# A nanobody against a Vibrio SmpA/OmlA domain lipoprotein

The target, a lipoprotein SmpA/OmlA domain-containing protein from Vibrio: MKRTTSLSLMMFCLLGMTACSSVETGRPINYSMMERFTLGISTQENVKLTLGHPQAVVYVDDRTVYQYRFLKKTYNTKYIQAVDLVFNKQQRLIDITINDGQNDMLE

The starting nanobody, numbered sequentially along its chain: QVQLQESGGGLVQAGGSLRLSCAASGQTSSLGQMGWFRQAPGKEREFVALIRLSDGDTYYADSVQGRFTISRDNAETTVYLQMNSLKPEDTAVYYCAALAFLGRGGRYIGNYWGQGTQVTVSS

A model of the two together, with the target as the first chain:
């Protein structure tokens, strides 16, 4: 006596709860960990250990800029974080620029 | 928004002393660090001294360690740089700097600079 079970006939379309999803690019930037940075003292290595590898590195004159970027989009909102960390020739942090915000795309 | 105003610069002979002041105004409750940088003509701006406001820890560049002292007043966001045993190599524009942390969710962390004060050390 042969017993065969097929799971293919059990393919009922259950209404999924997947209607609301978001798309993220990059990693969220934890601003509380950035309080540990000390202008003039923190190094490129210190920053990488804290925030991970930057998404981009830009060289301007004798300065190096680490750029961290995070984007999160939902169907009606866009949230960004943009952090630039500027280092001198001795690899010491000398400037921090932060631009973040949420834009509502419904308007 | 924070404004920084330096004062106390001037001309002094080598071996002399000066005391710089930096007064912060505006939204100063978010300031976490204050300190000093300097820039000589044709050179990069370099770190001099920093105080972390949360715990009072101080940091100095090697070139000024033991000669310069950073401090703050008890009540407000004013920092001082006592500069002793000045050398001609200390001649520069001195800038006050401050780092503010305003939190998450559409607020930003920024840093602020003063306009600078000239320190000239003659031989």
């Amino acid at each position: 006596m042969k017993r065969t079970t097929s799971l293919s006939l059990m393919m009922f379309c259950l209404l999924g709860m997947t209607a609301c999803s978001s798309v993220e690019t990059g990693r969220p930037i934890n601003y509380s960990m950035m309080e540990r940075f000390t202008l003039g003292i923190s190094t490129q290595e210190n920053v990488k250990l804290t925030l991970g590898h930057p998404q981009a590195v830009v060289y301007v004159d004798d300065r190096t800029v680490y750029q961290y970027r995070f984007l999160k989009k939902t169907y009606n909102t866009k949230y960004i974080q943009a952090v630039d960390l500027v280092f001198n020739k001795q690899q010491r942090l000398i400037d921090i620029t932060i631009n973040d915000g949420q834009n509502d795309m419904l308007e | 928004q924070v404004q920084l105003q330096e004062s106390g610069g001037g001309l002094v002979q080598a071996g002399g002393s000066l005391r710089l002041s930096c007064a912060a105004s505006g939204q100063t409750s978010s300031l976490g660090q204050m300190g000093w940088f300097r820039q000589a003509p044709g050179k990069e701006r370099e770190f001099v001294a920093l105080i972390r406001l949360s715990d009072g820890d101080t940091y100095y560049a090697d070139s000024v360690q033991g000669r310069f002292t950073i401090s703050r007043d008890n009540a407000e966001t004013t920092v001082y740089l006592q500069m002793n045993s000045l050398k001609p190599e200390d001649t520069a524009v001195y800038y006050c700097a401050a780092l503010a942390f305003l939190g998450r969710g559409g607020r930003y962390i920024g840093n602020y600079w003063g306009q600078g004060t000239q320190v000239t050390v003659s031989s």

All structures and effects described here are computed predictions, not experimental measurements.

## I109P

The CDR3 change I109P is predicted to boost binding. Isoleucine lies against the target's Y31 and I98, whereas proline only grazes its I96 and T97. The benefit may be indirect: proline restricts the loop's backbone, and the binder gains contacts from L102 to the target's M34 and from N111 to the backbone of its I94. This variant becomes the parent, the best design so far and the basis for further changes.

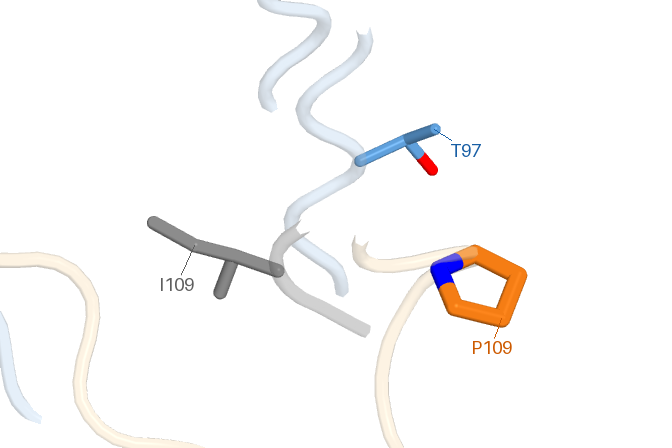
I109P beside the target's T97, with the old side chain gray, the new one orange and target residues blue. These views use one predicted model apiece and draw its polar contacts as dashes; only those that persist from model to model count as bonds in the text.

## G110R

For G110R, also in CDR3, the predicted effect is negative. Glycine forms a backbone hydrogen bond with the target's I96, which arginine hardly reaches. The newly gained contacts of binder residues L102 and N111 disappear too, suggesting that arginine unsettles this version of the loop. The parent is kept.

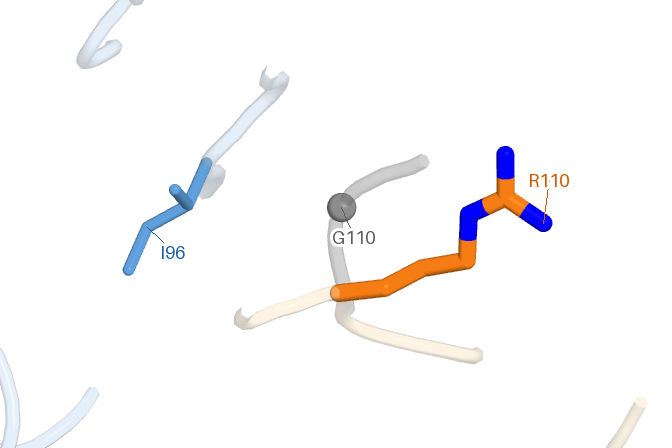
G110R with the target's I96.

## D55L and L102H

Together, D55L in CDR2 and L102H in CDR3 are predicted to diminish binding sharply, and the variant is dropped. In the parent, D55 only skims the target's R36, while L102 rests on its M34 and I98. A more polar histidine may suit that greasy surface poorly, but the variant has no reliable modelled placement, and either change could be responsible.

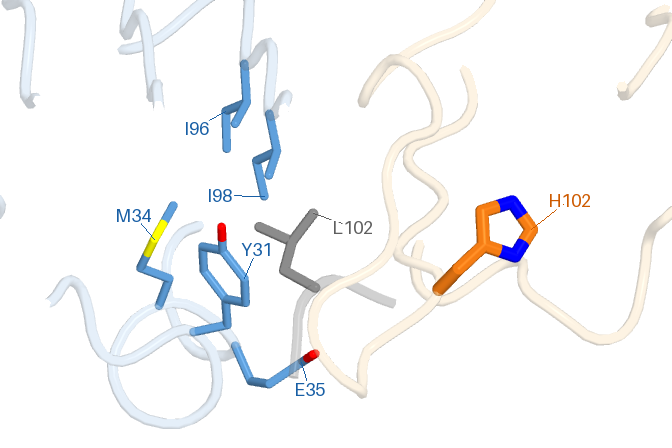
L102H overlaid on the parent's pose, near the target's Y31, M34, E35, I96 and I98.

## L50V and Y108R

Pairing L50V in CDR2 with Y108R in CDR3 has a positive predicted effect. Valine settles against the target's T38, which leucine only brushed. Tyrosine made a backbone hydrogen bond to the target's I98; arginine also bonds to that backbone, lies along Y31 and I98, and forms a salt bridge with D100. Charge pairing is a plausible gain, although the whole binder shifts and neither change is isolated. Both are carried forward.

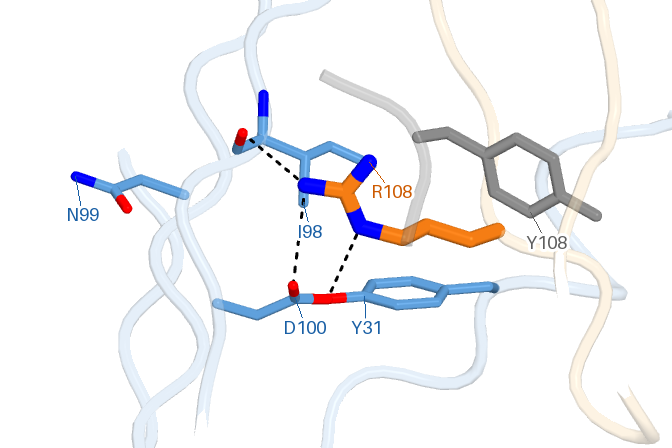
Y108R among the target's Y31, I98, N99 and D100.

## N111L

Predicted binding improves with N111L in CDR3. Asparagine touches the target's L39 and hydrogen-bonds to its D95; leucine gives up that bond and packs against both residues. A nonpolar partner for L39 appears to be worth more than the polar interaction. Leucine joins the parent.

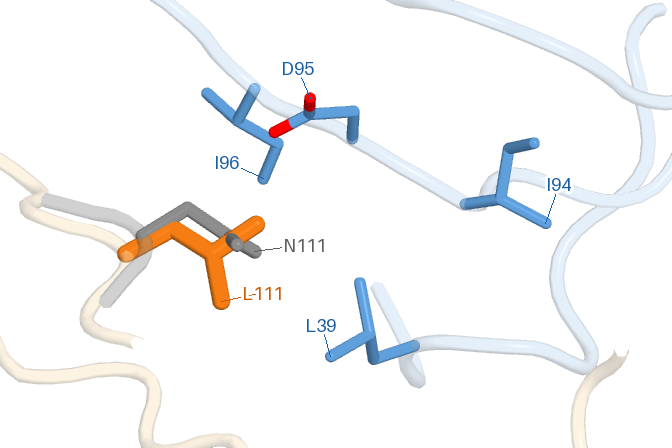
N111L near the target's L39, I94, D95 and I96.

## R108G

On its own, R108G is predicted to diminish binding. Glycine retains only glancing contact with the target's Y31, I98 and D100, losing arginine's packing and its salt bridge to D100. The binder's R107 also loses a salt bridge to the target's E35. Nothing seems to compensate, and the parent keeps R108.

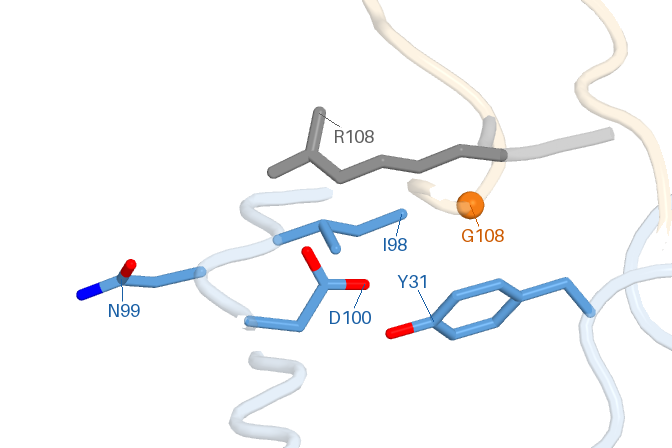
R108G with the target's Y31, I98, N99 and D100.

## L111S

The predicted effect of L111S is strongly negative. Serine hydrogen-bonds to the target's D95 and the backbone of its I96, but leaves L39, as does the binder's framework residue F47. The added bonds apparently cannot replace the nonpolar packing, so leucine stays.

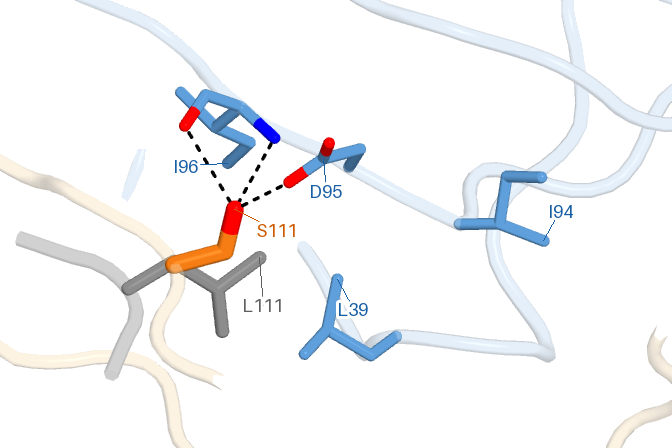
L111S beside the target's L39, I94, D95 and I96.

## G32N, R108G and G110R

Combining G32N in CDR1 with R108G and G110R is predicted to boost binding, and all three enter the parent. N32 lightly touches the target's E35 and F37, where glycine had no stable contact. R110 takes over the salt bridge to the target's D100, while the backbones of G108 and G106 hydrogen-bond to the target's D100 and Y79, respectively.

Each CDR3 change was unfavorable alone in an earlier parent. Here, glycine at 108 may make room for R110, and G110 had already lost its bond to the target's I96. A contribution from N32 cannot be excluded.

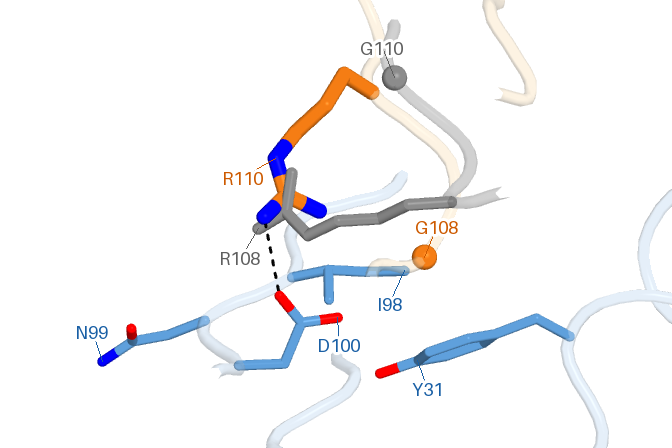
R108G and G110R near the target's Y31, I98, N99 and D100.

## F101P and R110K

With F101P and R110K in CDR3, predicted binding declines. Phenylalanine covers the target's M34 and E35, while proline reaches only E35. Lysine keeps the positive charge but fails to hold the target's D100, perhaps because it lacks arginine's broad hydrogen-bonding head. Either loss could matter, and neither change is kept.

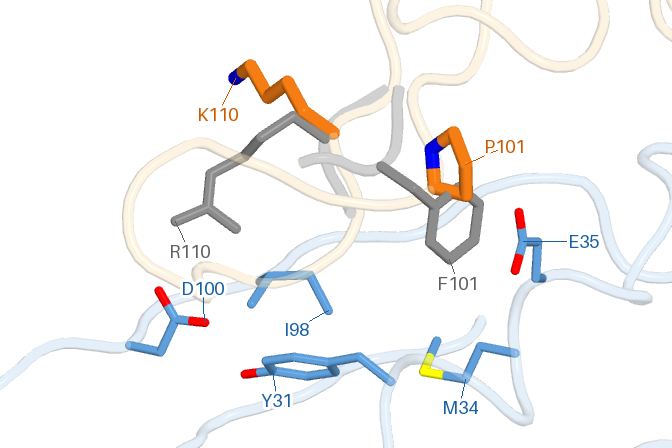
F101P and R110K with the target's Y31, M34, E35, I98 and D100.

## Y59D

The CDR2 change Y59D leaves predicted binding about the same. Tyrosine spans the target's T38 and I41; aspartate touches only I41, while the binder's V50 regains contact with T38. The aromatic ring seems dispensable, but the parent retains it.

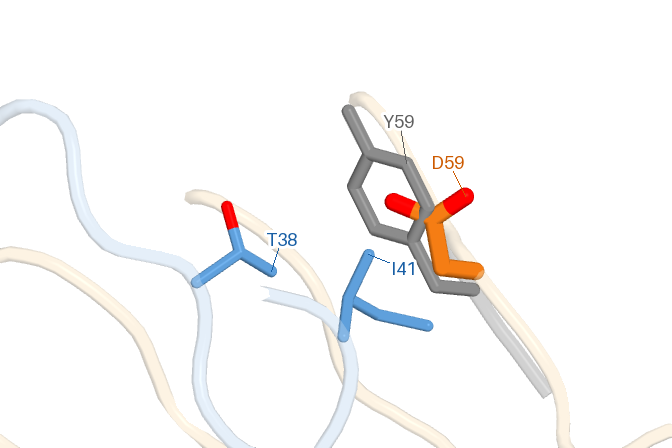
Y59D next to the target's T38 and I41.

## V50L, L53W and L111N

The combination of V50L, L53W and L111N has a large negative predicted effect. In CDR2, position 50 only grazes the target either way, and position 53 has no lasting contact with it. Asparagine at 111 hydrogen-bonds to the target's D95 and I96 but abandons L39, as do the binder's Q33 side-chain packing and F47. This resembles the serine result, though the CDR2 changes may share responsibility. The parent stands.

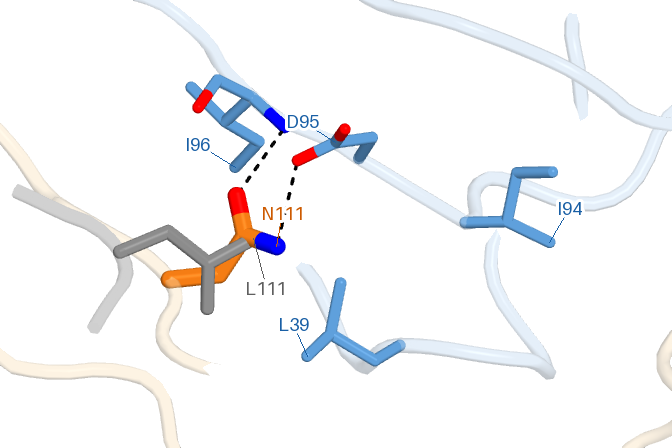
L111N among the target's L39, I94, D95 and I96.

## N32Y, G103S and R110Y

Binding is predicted to fall steeply with N32Y, G103S and R110Y. Y32 gains packing against the target's E35, and CDR3 position 103 remains without a stable contact. Uncharged Y110 cannot maintain the salt bridge to the target's D100, and the binder's L99 and F101 lose the target's I96 and M34, respectively. These losses probably outweigh the new packing, and the set is discarded.

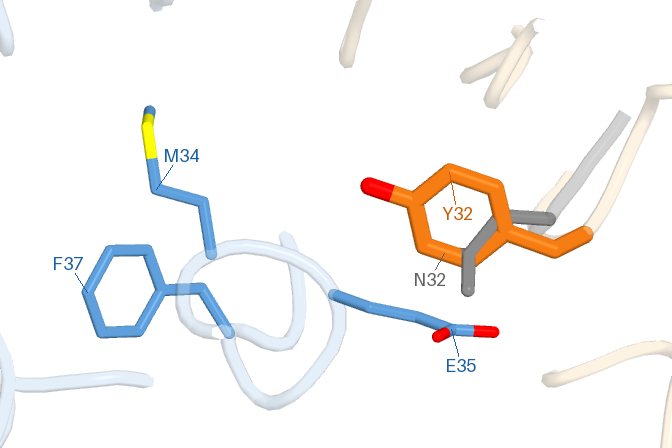
N32Y near the target's M34, E35 and F37.

## L99T and F101L

The CDR3 pair L99T and F101L is predicted to diminish binding greatly. Position 99 moves from the target's I96 to its L39, while position 101 keeps M34 but trades E35 for I96. The binder shifts, bringing its R52 near the target's similarly charged R36. The larger original side chains may be needed to seat the loop, and both are retained.

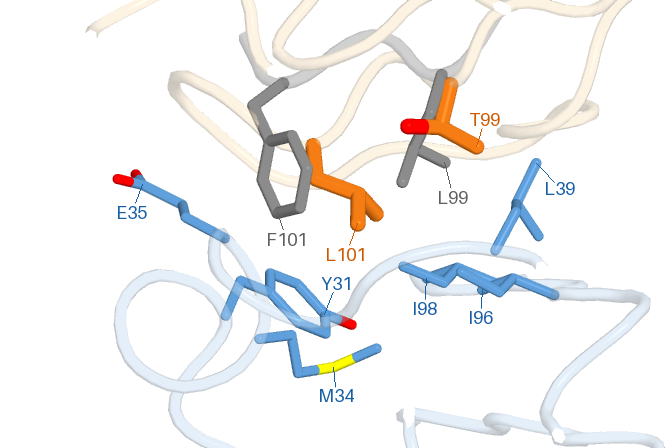
F101L and L99T with the target's Y31, M34, E35, L39, I96 and I98.

## P109I

Reverting with P109I gives a strongly negative predicted effect. Both residues contact the target's Y31, M34 and I98, so local contacts do not explain the difference. However, the binder's G106 and R107 lose hydrogen bonds to the target's Y79 and D100, consistent with proline shaping the surrounding loop. Proline remains.

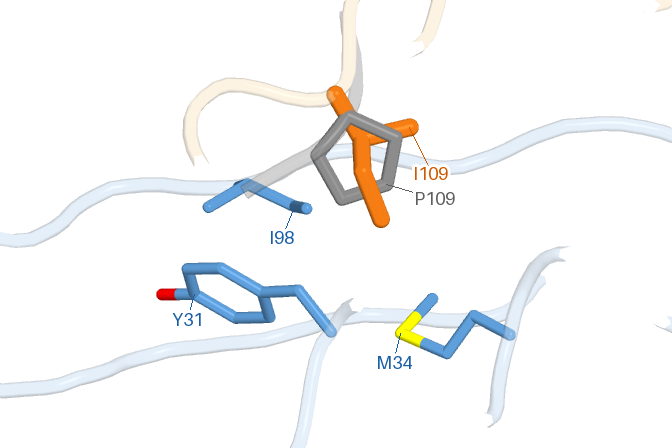
P109I against the target's Y31, M34 and I98.

## N32H

N32H makes essentially no difference to predicted binding. Histidine packs against the target's E35 and hydrogen-bonds to its backbone, where asparagine barely made contact. The binder's Q33 meanwhile loses its packing on the target's L39, possibly cancelling the gain. The parent keeps asparagine.

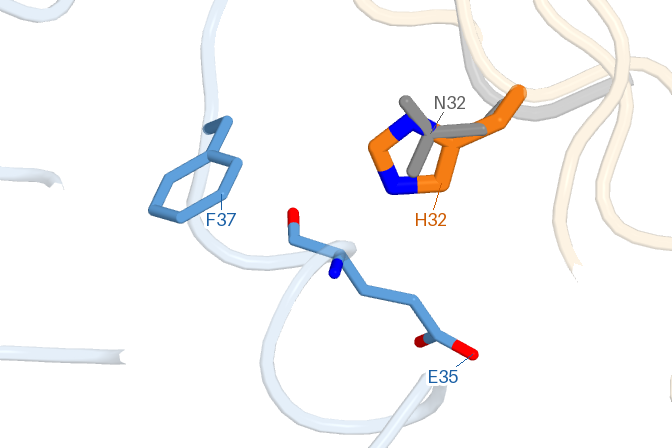
N32H beside the target's E35 and F37.

## Q33R and R110K

For Q33R in CDR1 with R110K, the predicted effect is severely negative. In the parent, Q33 hydrogen-bonds to the backbone of the target's F37 and L39, and R110 pairs with its D100. Arginine may fit poorly in place of the compact amide, but the variant yields no trustworthy pose to show which change matters. Both are set aside.

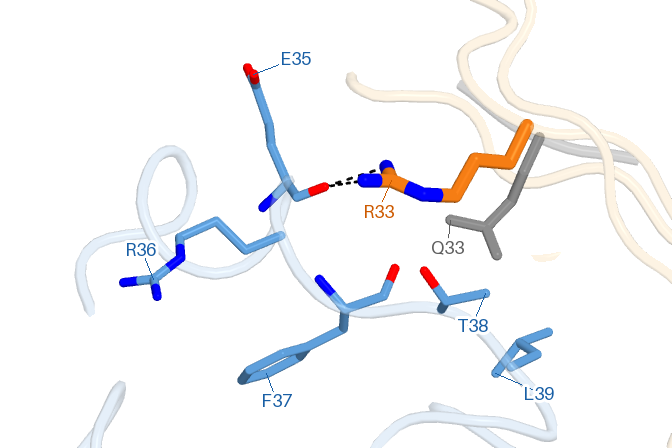
Q33R with the target's E35, R36, F37, T38 and L39.

## R52N, L99N and L111T

Introducing R52N, L99N and L111T is predicted to diminish binding markedly. In CDR2, R52 hydrogen-bonds to the target's T38 and the backbone of its E35 and F37; the shorter asparagine merely grazes R36. N99 leaves the target's I96 for L39. T111 still touches the target's L39 and D95 and adds bonds to the I96 backbone. Losing arginine's bonds is a plausible cause, though not an isolated one, and the parent is unchanged.

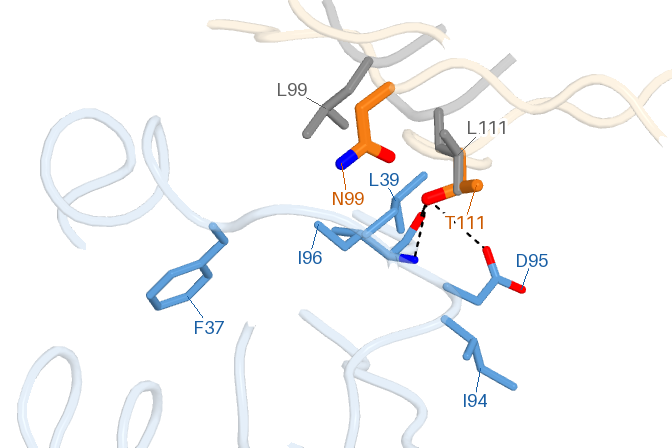
L111T and L99N near the target's F37, L39, I94, D95 and I96.

## L111Y

Predicted binding drops substantially with L111Y. Tyrosine keeps contact with the target's L39 and exchanges D95 for I96, but the binder's R52 loses its bonds to the backbone of the target's E35 and F37. The ring may be too bulky to let the rest of the interface settle. Leucine is retained.

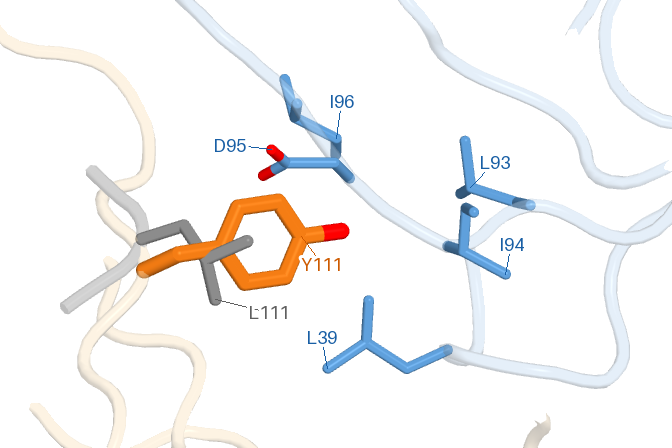
L111Y among the target's L39, L93, I94, D95 and I96.

## What the target favors

The best design overall comes from the G32N, R108G and G110R variant. It differs from the start by G32N, L50V, Y108G, I109P, G110R and N111L, has a confidently modelled interface, and is predicted to bind far better.

Its sequence: QVQLQESGGGLVQAGGSLRLSCAASGQTSSLNQMGWFRQAPGKEREFVAVIRLSDGDTYYADSVQGRFTISRDNAETTVYLQMNSLKPEDTAVYYCAALAFLGRGGRGPRLYWGQGTQVTVSS

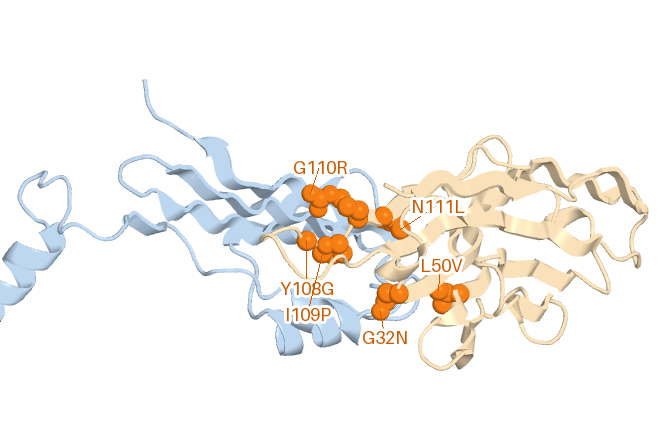
The final complex, with the target pale blue, the binder pale orange and side chains that differ from the start as orange spheres.

The predictions favor a CDR3 that covers the target's nonpolar surface with well-fitted side chains. The clearest preferences are leucine at 111, against the target's L39, and proline at 109, over its Y31, M34 and I98. Binder residues L99 and F101 extend this cover to the target's I96 and M34, and framework F47 meets its L39, G40 and I41, though their individual contributions are not isolated.

Around that surface, the models favor arginine beside the target's D100, best supplied at 110 with glycine at 108, and supported by R107. The binder's Q33 and R52 provide hydrogen bonds along the target's E35 to L39 stretch and appear worth preserving. Positions 32 and 59 look more tolerant, accepting histidine and aspartate, respectively.

The predictions argue against small polar or bulky aromatic residues at 111, isoleucine at 109, and removing R108 without another partner for the target's D100. Variants that shrink positions 99 or 101, or replace R110, also fare poorly, though always with accompanying changes. Extra hydrogen bonds bring no predicted benefit when they cost the packing around the target's L39.